# Antibody Fv design against a bacterial NIPSNAP domain-containing protein

Target sequence: MIPRRRHMIVVRDVFQIEPEKMKQAKDEIKQHRQLTAPLGYRLARVMTDLSGDFYTLVFESEFASLADYEKALKNILADKGWQASYGRLRKMIRSGRREIYTVVD

Starting Fv, numbered sequentially along each chain: VH: QVQLVQSGAEVKKPGASVKVSCKASGYHIFFSFFHWVRQAPGQGLEWMGYIIPFLDSKSYHQNFKDRVTMTRDTSISTAYMELSRLRSDDTAVYYCARGNFLNFFDNDFDIWGQGTTVTVSS VL: DIVMSQSPSSLSASVGDRVTITCKSSQSLDYDGEPFFPLAWYQQKPGKSPKLLIYWVDDRASGVPDRFSGSGSGTDFTLTISSLQPEDFATYYCQQSFGDYTFGQGTKLEIK

The two are predicted to dock like this:
């Protein structure tokens, strides 16, 4: 029997944003979330630093499986609207990393 | 000192297969896109496909879809490209290249292997 | 497939010249007039693997001299070398990275 799972994979994209561009980055997020949702790449949370490295922006995405993540990833890579929104965001990003977790509970 | 080091030159007959390796050093290939690009003598660059080692996810160009297989062995940080049913017009230098998408969302090939010459002669 | 067509196919120029190479796509690469699209330029010297020069239309890769610049949108993209140096003898390729990764046919630059 395959257990029913809702959110087994969590992907965090952790960005360092140029200090003078944080407000602009937050404004772009509204459009970005609308573009990703129908593509299966759901941004469950968008967070900024309360402490830690200044000017940190975190996208947290959730997927039922690695197969769903793969499908969502291919969808966004083939979408011009998403690419345009990402193109604007990347001009504001100094650096970043991706963290991928398996949900335990 | 990130490098991609490819296997040595190959000479093959029509109808044979070739398997080219691409070993990454200075970083782990787990989250990188690995692309294969070939260049026939005196010709331009032709994209063949990619593999995402973490996902074992592949995308092949239509021209190679029925003859190419891309694999990886993450334990030795190595990607492979196998091309079957070789023809004389498959004579080319075969490159692997790192796609930078999963690292900062860039879709560029920032690191290239040295190339592997494959000669197919009857 | 999106076809990338470069112009000119080859050219000769002198040290110090301003050189412009164009790349035209068979379909518009942007969306909503936004110029930021995964369009790259590569330099390849004889016997060597390609080297990334420009990515995302106009961003220079690490270590690339500032005489290299990129621009464009829609179907038309340009690589400019503002003051040609002897080491710039090479073939230049554009590349789009939407869906598949199509290269232009190349522009061979020869130094007089």
């Amino acid at each position: 029997m395959i257990p029913r799972r809702r959110h087994m994979i969590v992907v965090r994209d952790v960005f360092q944003i140029e200090p003078e561009k944080m407000k602009q980055a937050k404004d772009e997020i509204k459009q970005h979330r609308q573009l990703t949702a129908p593509l299966g790449y759901r941004l469950a949370r968008v967070m900024t630093d309360l402490s830690g490295d200044f000017y940190t922006l975190v996208f947290e995405s959730e997927f039922a499986s690695l197969a769903d993540y793969e499908k969502a990833l291919k969808n966004i890579l083939a979408d011009k609207g998403w690419q345009a929104s990402y193109g604007r965001l990347r001009k504001m990003i100094r650096s970043g990393r991706r963290e991928i977790y398996t949900v335990v509970d | 000192q990130v490098q991609l080091v490819q296997s040595g030159a190959e000479v093959k007959k029509p109808g044979a297969s070739v398997k080219v390796s691409c070993k990454a050093s200075g970083y782990h290939i787990f989250f990188s896109f690995f692309h294969w690009v070939r260049q026939a003598p005196g010709q331009g660059l032709e994209w063949m496909g990619y593999i995402i080692p973490f996902l074992d996810s592949k995308s092949y160009h239509q021209n190679f879809k029925d003859r190419v297989t891309m694999t990886r062995d993450t334990s030795i940080s190595t990607a492979y490209m196998e091309l079957s049913r070789l023809r004389s017009d498959d004579t080319a230098v075969y490159y692997c290249a790192r796609g930078n998408f999963l690292n900062f969302f860039d879709n560029d090939f920032d690191i290239w292997g040295q190339g592997t010459t494959v000669t197919v002669s009857s | 497939d999106i076809v990338m067509s470069q112009s000119p196919s080859s050219l000769s120029a002198s040290v110090g010249d301003r050189v412009t190479i164009t790349c035209k796509s068979s379909q518009s690469l942007d969306y909503d007039g936004e110029p930021f699209f995964p369009l790259a330029w590569y330099q390849q010297k004889p016997g060597k693997s390609p080297k990334l020069l420009i990515y995302w239309v106009d961003d220079r890769a690490s270590g690339v001299p500032d005489r290299f610049s990129g621009s464009g949108s829609g179907t038309d993209f340009t690589l400019t070398i503002s003051s040609l140096q002897p080491e710039d003898f090479a073939t230049y390729y554009c590349q789009q990275s939407f869906g598949d990764y199509t290269f232009g046919q190349g522009t061979k630059l020869e130094i007089k």

All structures and binding changes here are computed predictions, not lab measurements.

## The CDR2 loops and CDR-H3

The first mutant combines heavy S57R with light Y55S and D58E; predicted affinity falls sharply relative to the starting design, which remains the running best. Originally, heavy Ser57 hydrogen-bonds to target Glu70 and Lys74, light Tyr55 rests against target Arg90, and light Asp58 pairs with target Lys91. The mutant cannot be placed reliably, so its contacts are unknown.

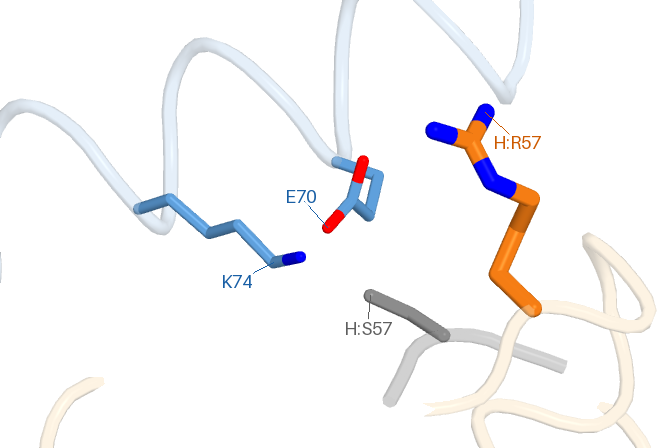
Heavy S57R beside target Glu70 and Lys74, with the old side chain gray, the new one orange and target residues blue. In every panel, a dashed line is a polar contact in that particular model; some don't hold up in repeat predictions, and the text doesn't count them.

Heavy F54A, F101W, F105M and N107V are expected to weaken binding greatly, and are dropped. Heavy Phe54 starts against target Leu66, Tyr69 and Ile100, and heavy Phe105 against target Trp82 and Tyr86, while the other two positions contribute little contact. No dependable pose emerges, but taking aromatic rings from two hydrophobic patches is a plausible cause.

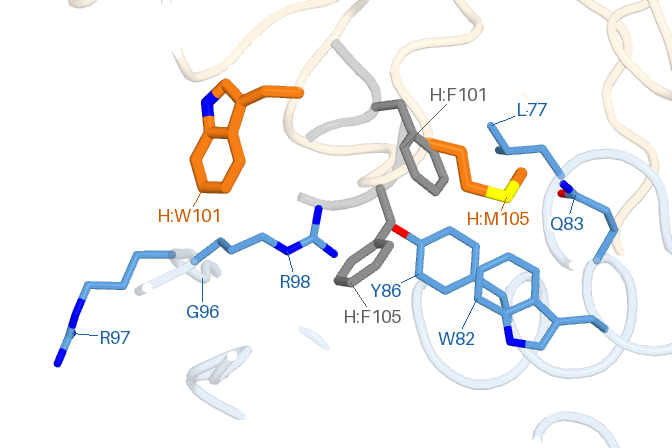
Heavy F105M and F101W laid onto the earlier pose, near target Trp82, Tyr86 and Arg98.

Heavy L102Y with light S28E appears inconsequential for predicted binding and is not kept. Heavy Tyr102 only grazes target Arg98, as leucine does. Light Glu28 preserves the backbone hydrogen bond to target Lys80, which presumably depends little on the side chain at this position.

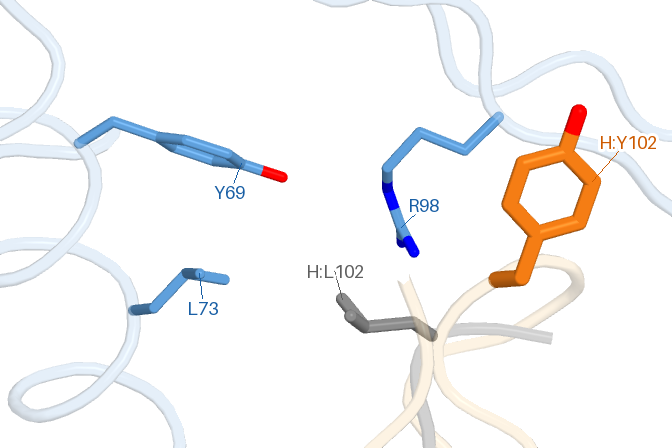
Heavy L102Y near target Tyr69, Leu73 and Arg98.

With heavy L55G and F104L plus light F36N, modelled affinity decreases, and the running best stands. Glycine gives up heavy Leu55's packing against target Leu66 and Glu70, and light Asn36 loses target Arg88. These losses may outweigh heavy Leu104's new contacts with target Phe15, Arg90 and Arg98.

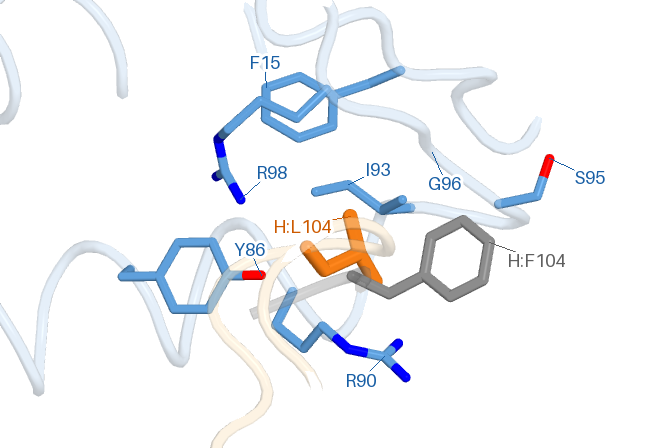
Heavy F104L among target Phe15, Tyr86, Arg90 and Arg98.

## CDR-H3 and the light-chain loops

Heavy F101L with light F98L is predicted to weaken binding greatly and is discarded. Heavy position 101 has no stable contact either way. In CDR-L3, light Phe98 spans target Ala78, Asp79, Lys80 and Gln83, whereas leucine reaches only Lys80, and light Ser28 loses its bond to that lysine. This suggests that the site needs a broad ring.

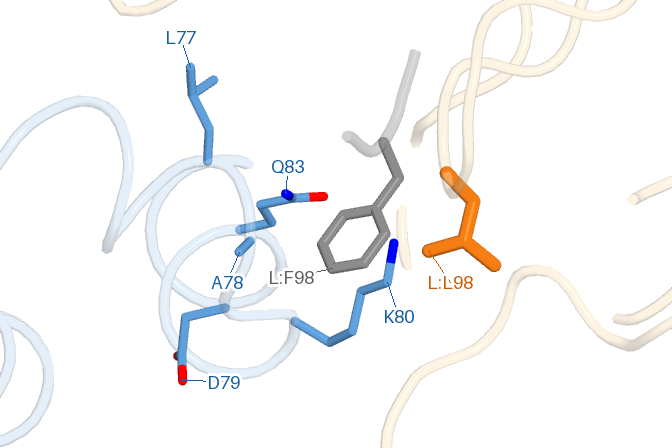
Light F98L beside target Ala78, Asp79, Lys80 and Gln83.

Heavy F104P with light D58N appears beneficial to computed binding and becomes the running best. Heavy Pro104 trades a backbone hydrogen bond to target Tyr86 for packing against target Phe15, Gly96, Arg97 and Arg98, while heavy Leu102 pairs backbones with target Gly96. Proline may stiffen the loop in a useful shape. Light Asn58 holds target Lys91 by a hydrogen bond instead of a salt bridge. Neither change is tested alone.

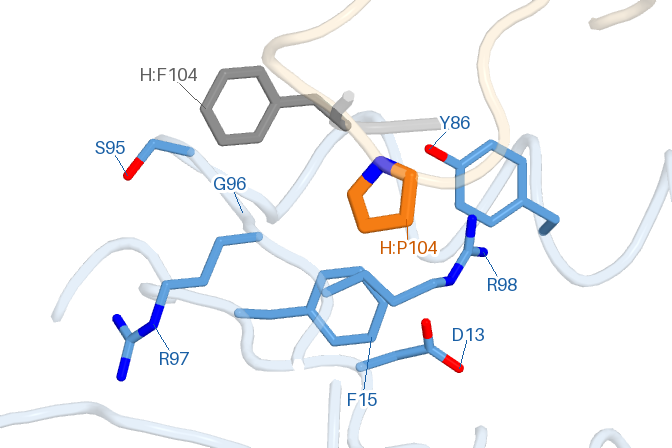
Heavy F104P near target Phe15, Tyr86, Gly96 and Arg98.

The next mutant carries heavy N103E and N107M with light Y31L and F36V; predicted affinity roughly matches the running best, which stays. Both heavy positions previously just skim the surface; now Glu103 hydrogen-bonds to target Tyr86 and Met107 meets target Trp82. Light Leu31 keeps tyrosine's partners, and light Val36 swaps target Lys91 for Arg88. Contacts lost by heavy Phe105 and Asp106 may cancel the gains.

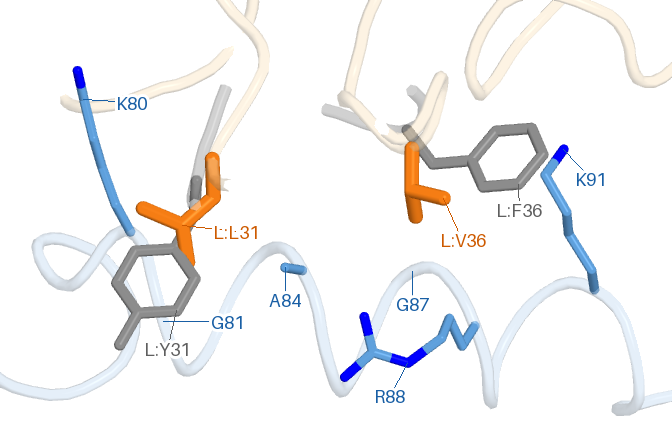
Light F36V and Y31L along target Lys80, Ala84, Arg88 and Lys91.

Heavy F31S with light E34S is expected to strengthen binding, and both changes carry forward. The direct contacts do not explain this: heavy position 31 has no lasting partner before or after, and light Ser34 gives up a salt bridge to target Arg88. The benefit may be indirect, since heavy Phe101 now settles against target Tyr69 and Leu73 and forms a backbone hydrogen bond to target Arg98.

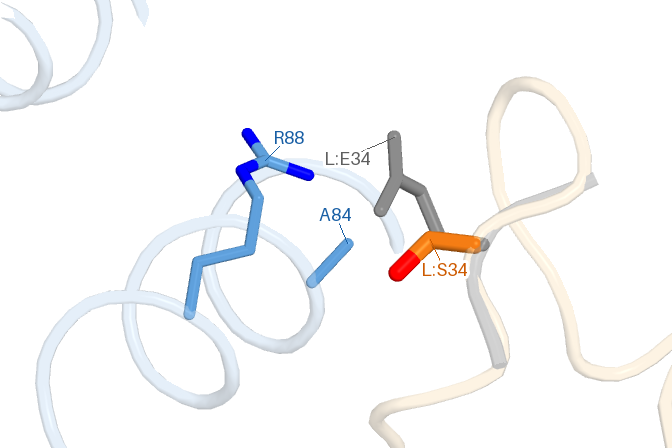
Light E34S beside target Ala84 and Arg88.

## Along the target's helices

Heavy L55F with light Y31L appears detrimental to predicted binding and is set aside. Heavy Phe55 touches target Leu66, Tyr69 and Glu70, just as leucine does. Light Leu31 keeps target Lys80 and exchanges Gly81 for Gln83 and Ala84, while light Trp56 loses target Gln83. These small shifts offer no clear explanation.

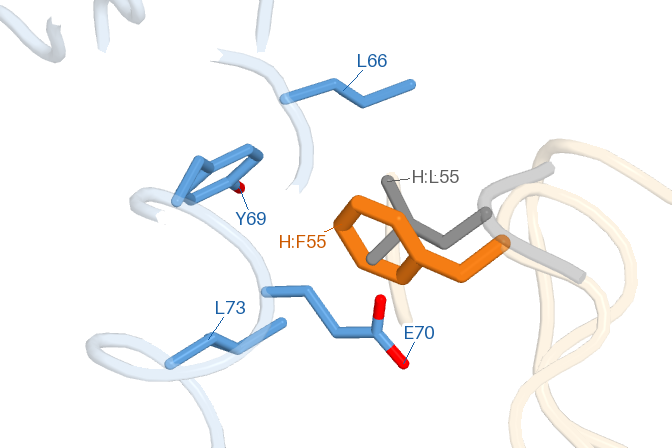
Heavy L55F near target Leu66, Tyr69, Glu70 and Leu73.

With heavy F101W and F105W plus light D59R, computed affinity drops far below the running best, and the mutant is rejected. The pose shifts: heavy Trp101 takes the patch around target Phe15 and Ile93 that heavy Phe105 occupied, and heavy Trp105 lies against target Leu77. Light Arg59 loses aspartate's salt bridge to target Lys91 and puts a positive charge near target Arg90, which probably repels it.

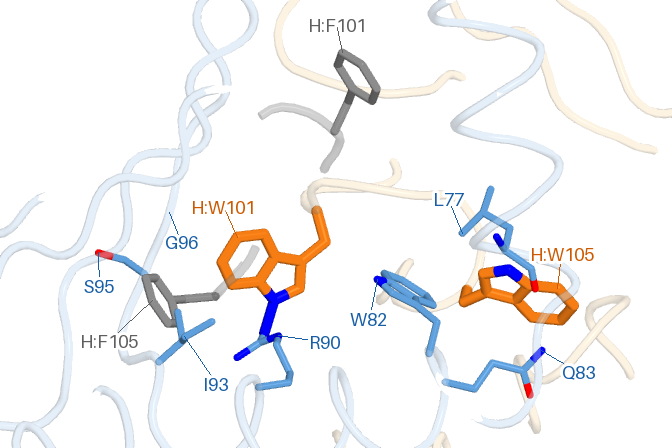
Heavy F101W and F105W near target Leu77, Arg90 and Ile93, with the old binder laid onto the new pose.

Heavy S32E and N103G with light Y31L and F36I are predicted to strengthen binding, giving a new running best. Light Ile36 adds target Ala84 to phenylalanine's contacts, and light Leu31 again covers target Lys80, Gln83 and Ala84. The two heavy positions make little or no contact before or after, but the pose moves, bringing heavy Leu102 onto target Arg90 and heavy Phe105 onto target Leu73. Glycine's flexibility may let CDR-H3 reseat.

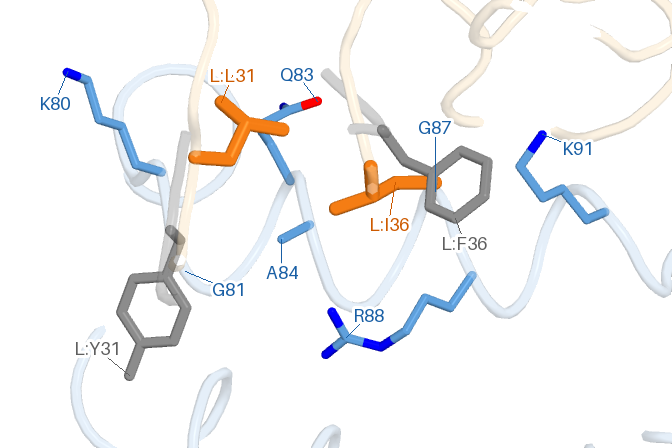
Light F36I and Y31L along target Lys80, Gln83, Ala84 and Arg88.

Heavy F54L and L55F with light N58D appear neutral for modelled binding and are not adopted. Heavy Leu54 keeps target Leu66 and trades Ile100 for Tyr69, heavy Phe55 adds target Leu73, and light Asp58 restores the salt bridge to target Lys91. The patch under CDR-H2 seems to accept more than one arrangement of large hydrophobic side chains.

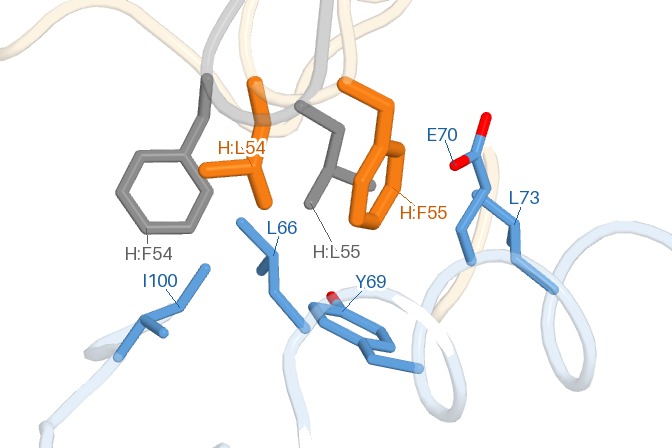
Heavy L55F and F54L near target Leu66, Tyr69, Leu73 and Ile100.

## CDR-H3 between helix and strand

Another mutant carries heavy F101G and F105W with light F98Y; predicted affinity increases, making it the running best. Heavy Phe105 touched target Tyr41, Leu73, Ile76 and Trp82; tryptophan covers target Leu77, Trp82, Gln83 and Tyr86, with a backbone hydrogen bond to Tyr86. Light Tyr98 packs less widely but gains a backbone hydrogen bond to target Lys80. Heavy position 101 still lacks a stable contact. Heavy F105W fared badly alongside heavy F101W and light D59R, so its surroundings probably matter.

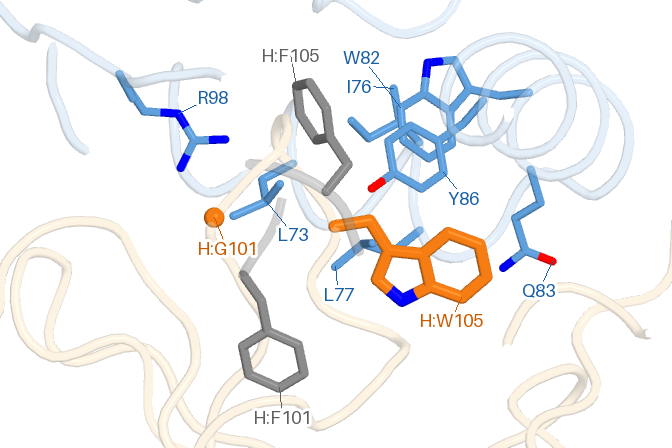
Heavy F105W and F101G near target Leu77, Trp82, Gln83 and Tyr86.

Heavy S31T, L102R and G103P with light Y55L are expected to weaken binding, and none is kept. Heavy Arg102 retains target Gly96 but loses leucine's packing against target Arg90, Ile93 and Ser95. Heavy Thr31 and Pro103 lack their predecessors' backbone hydrogen bonds to target Arg98, and light Leu55 has no hydroxyl to bond with target Arg90. Any of these losses could contribute.

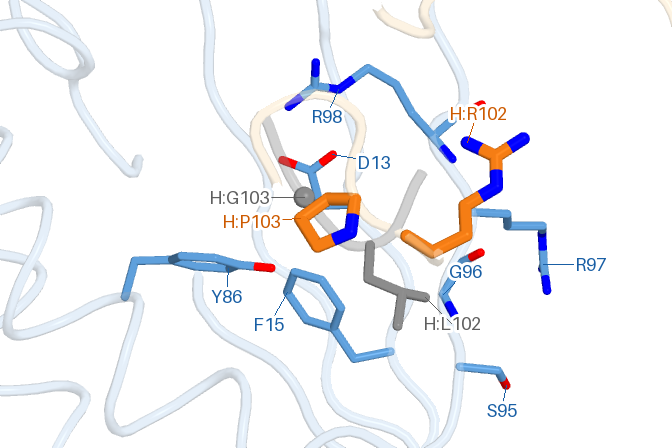
Heavy L102R and G103P near target Phe15, Tyr86, Gly96 and Arg98.

Heavy N100W with light S34Q and Y98Q appears detrimental to computed binding and is dropped. Where heavy Asn100 only brushes target Arg90, tryptophan fills the patch around target Phe15, Arg90 and Ile93. It may crowd heavy Leu102, which loses target Tyr86 and Arg90. Light Gln34 keeps serine's hydrogen bond to target Arg88, but light Gln98 loses the backbone bond to target Lys80.

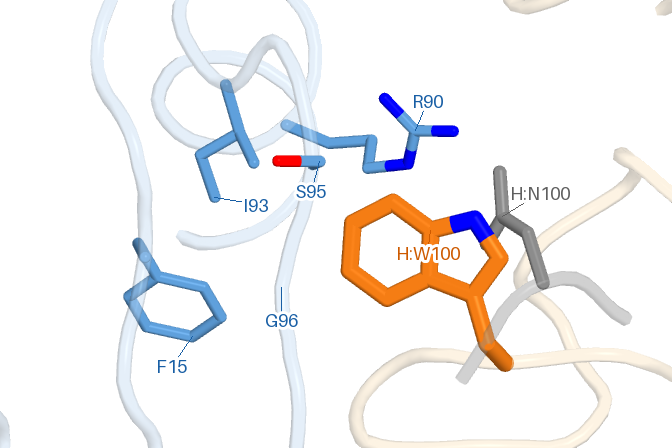
Heavy N100W among target Phe15, Arg90, Ile93 and Gly96.

With heavy W105Y and light D59W, predicted affinity falls steeply, leaving the running best in place. Heavy Tyr105 still touches target Leu77, Trp82 and Tyr86, but loses target Gln83 and the backbone hydrogen bond. Light Trp59 lies against target Lys91 without aspartate's salt bridge. Packing alone seems a poor substitute for these polar contacts.

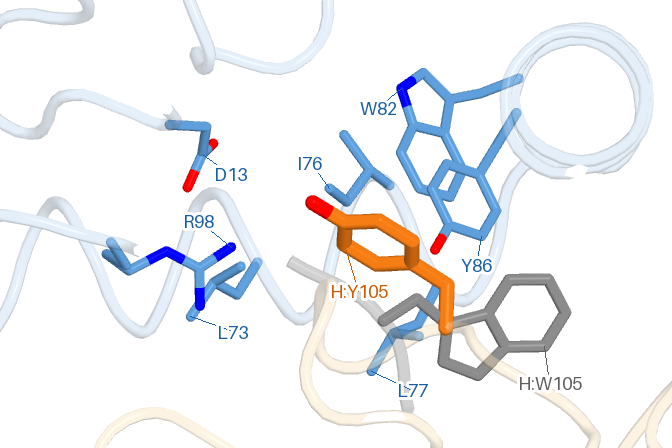
Heavy W105Y near target Ile76, Leu77, Trp82 and Tyr86.

Heavy F33V and G103I are predicted to weaken binding and are not kept. Heavy Val33 no longer reaches target Leu77 as phenylalanine does. Heavy Ile103 touches target Tyr86 but loses glycine's backbone hydrogen bond to target Arg98, and heavy Ser31 and Leu102 lose backbone bonds too. A branched side chain may distort the loop.

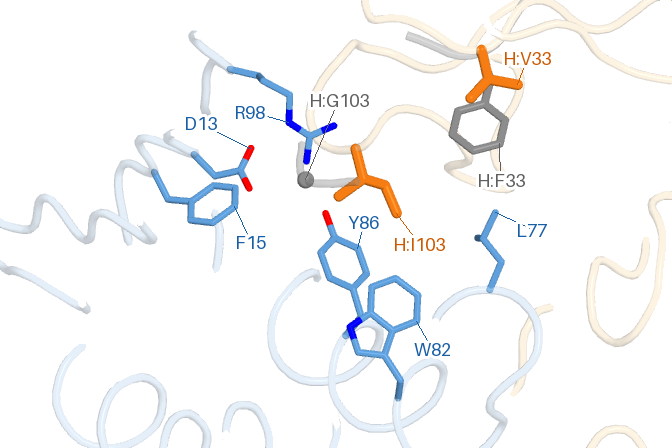
Heavy G103I and F33V near target Leu77, Tyr86 and Arg98.

## The whole interface

The overall best is the mutant that adds heavy F101G and F105W and light F98Y. It inherits heavy F31S, S32E, N103G and F104P and light Y31L, E34S, F36I and D58N. It is predicted to bind far better than the start, with a confidently modelled interface.

Final Fv: VH: QVQLVQSGAEVKKPGASVKVSCKASGYHIFSEFFHWVRQAPGQGLEWMGYIIPFLDSKSYHQNFKDRVTMTRDTSISTAYMELSRLRSDDTAVYYCARGNGLGPWDNDFDIWGQGTTVTVSS VL: DIVMSQSPSSLSASVGDRVTITCKSSQSLDLDGSPIFPLAWYQQKPGKSPKLLIYWVNDRASGVPDRFSGSGSGTDFTLTISSLQPEDFATYYCQQSYGDYTFGQGTKLEIK

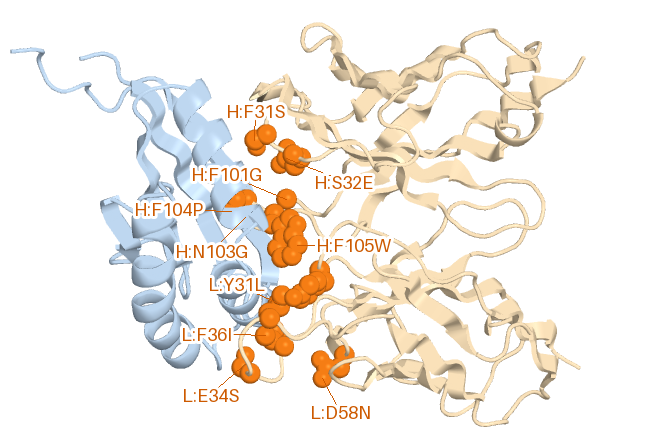
The final complex, with the target pale blue, the binder pale orange and side chains that differ from the start as orange spheres.

The predictions favor a CDR-H3 with glycines at heavy 101 and 103, proline at 104, leucine at 102 against target Arg90 and Ile93, and tryptophan at 105 against target Trp82 and Tyr86. They also favor large hydrophobic residues at heavy 33, 54 and 55, covering target Leu77, Leu66 and Tyr69.

On the light chain, they favor aliphatic residues at 31 and 36 around target Ala84, and an aromatic ring at 98 beside target Lys80. The basic target residues Arg88, Arg90 and Lys91 suit acidic or hydrogen-bonding partners: light Asp32, Ser34, Tyr55, Asn58 and Asp59, plus heavy Asp108.

The predictions disfavor removing the negative charge at light 59, losing the rings at light 55 or 98, putting small residues at heavy 33, 54 or 55, and replacing heavy Gly103 with proline or isoleucine. Every mutant combines several changes, so each single-position preference remains an inference.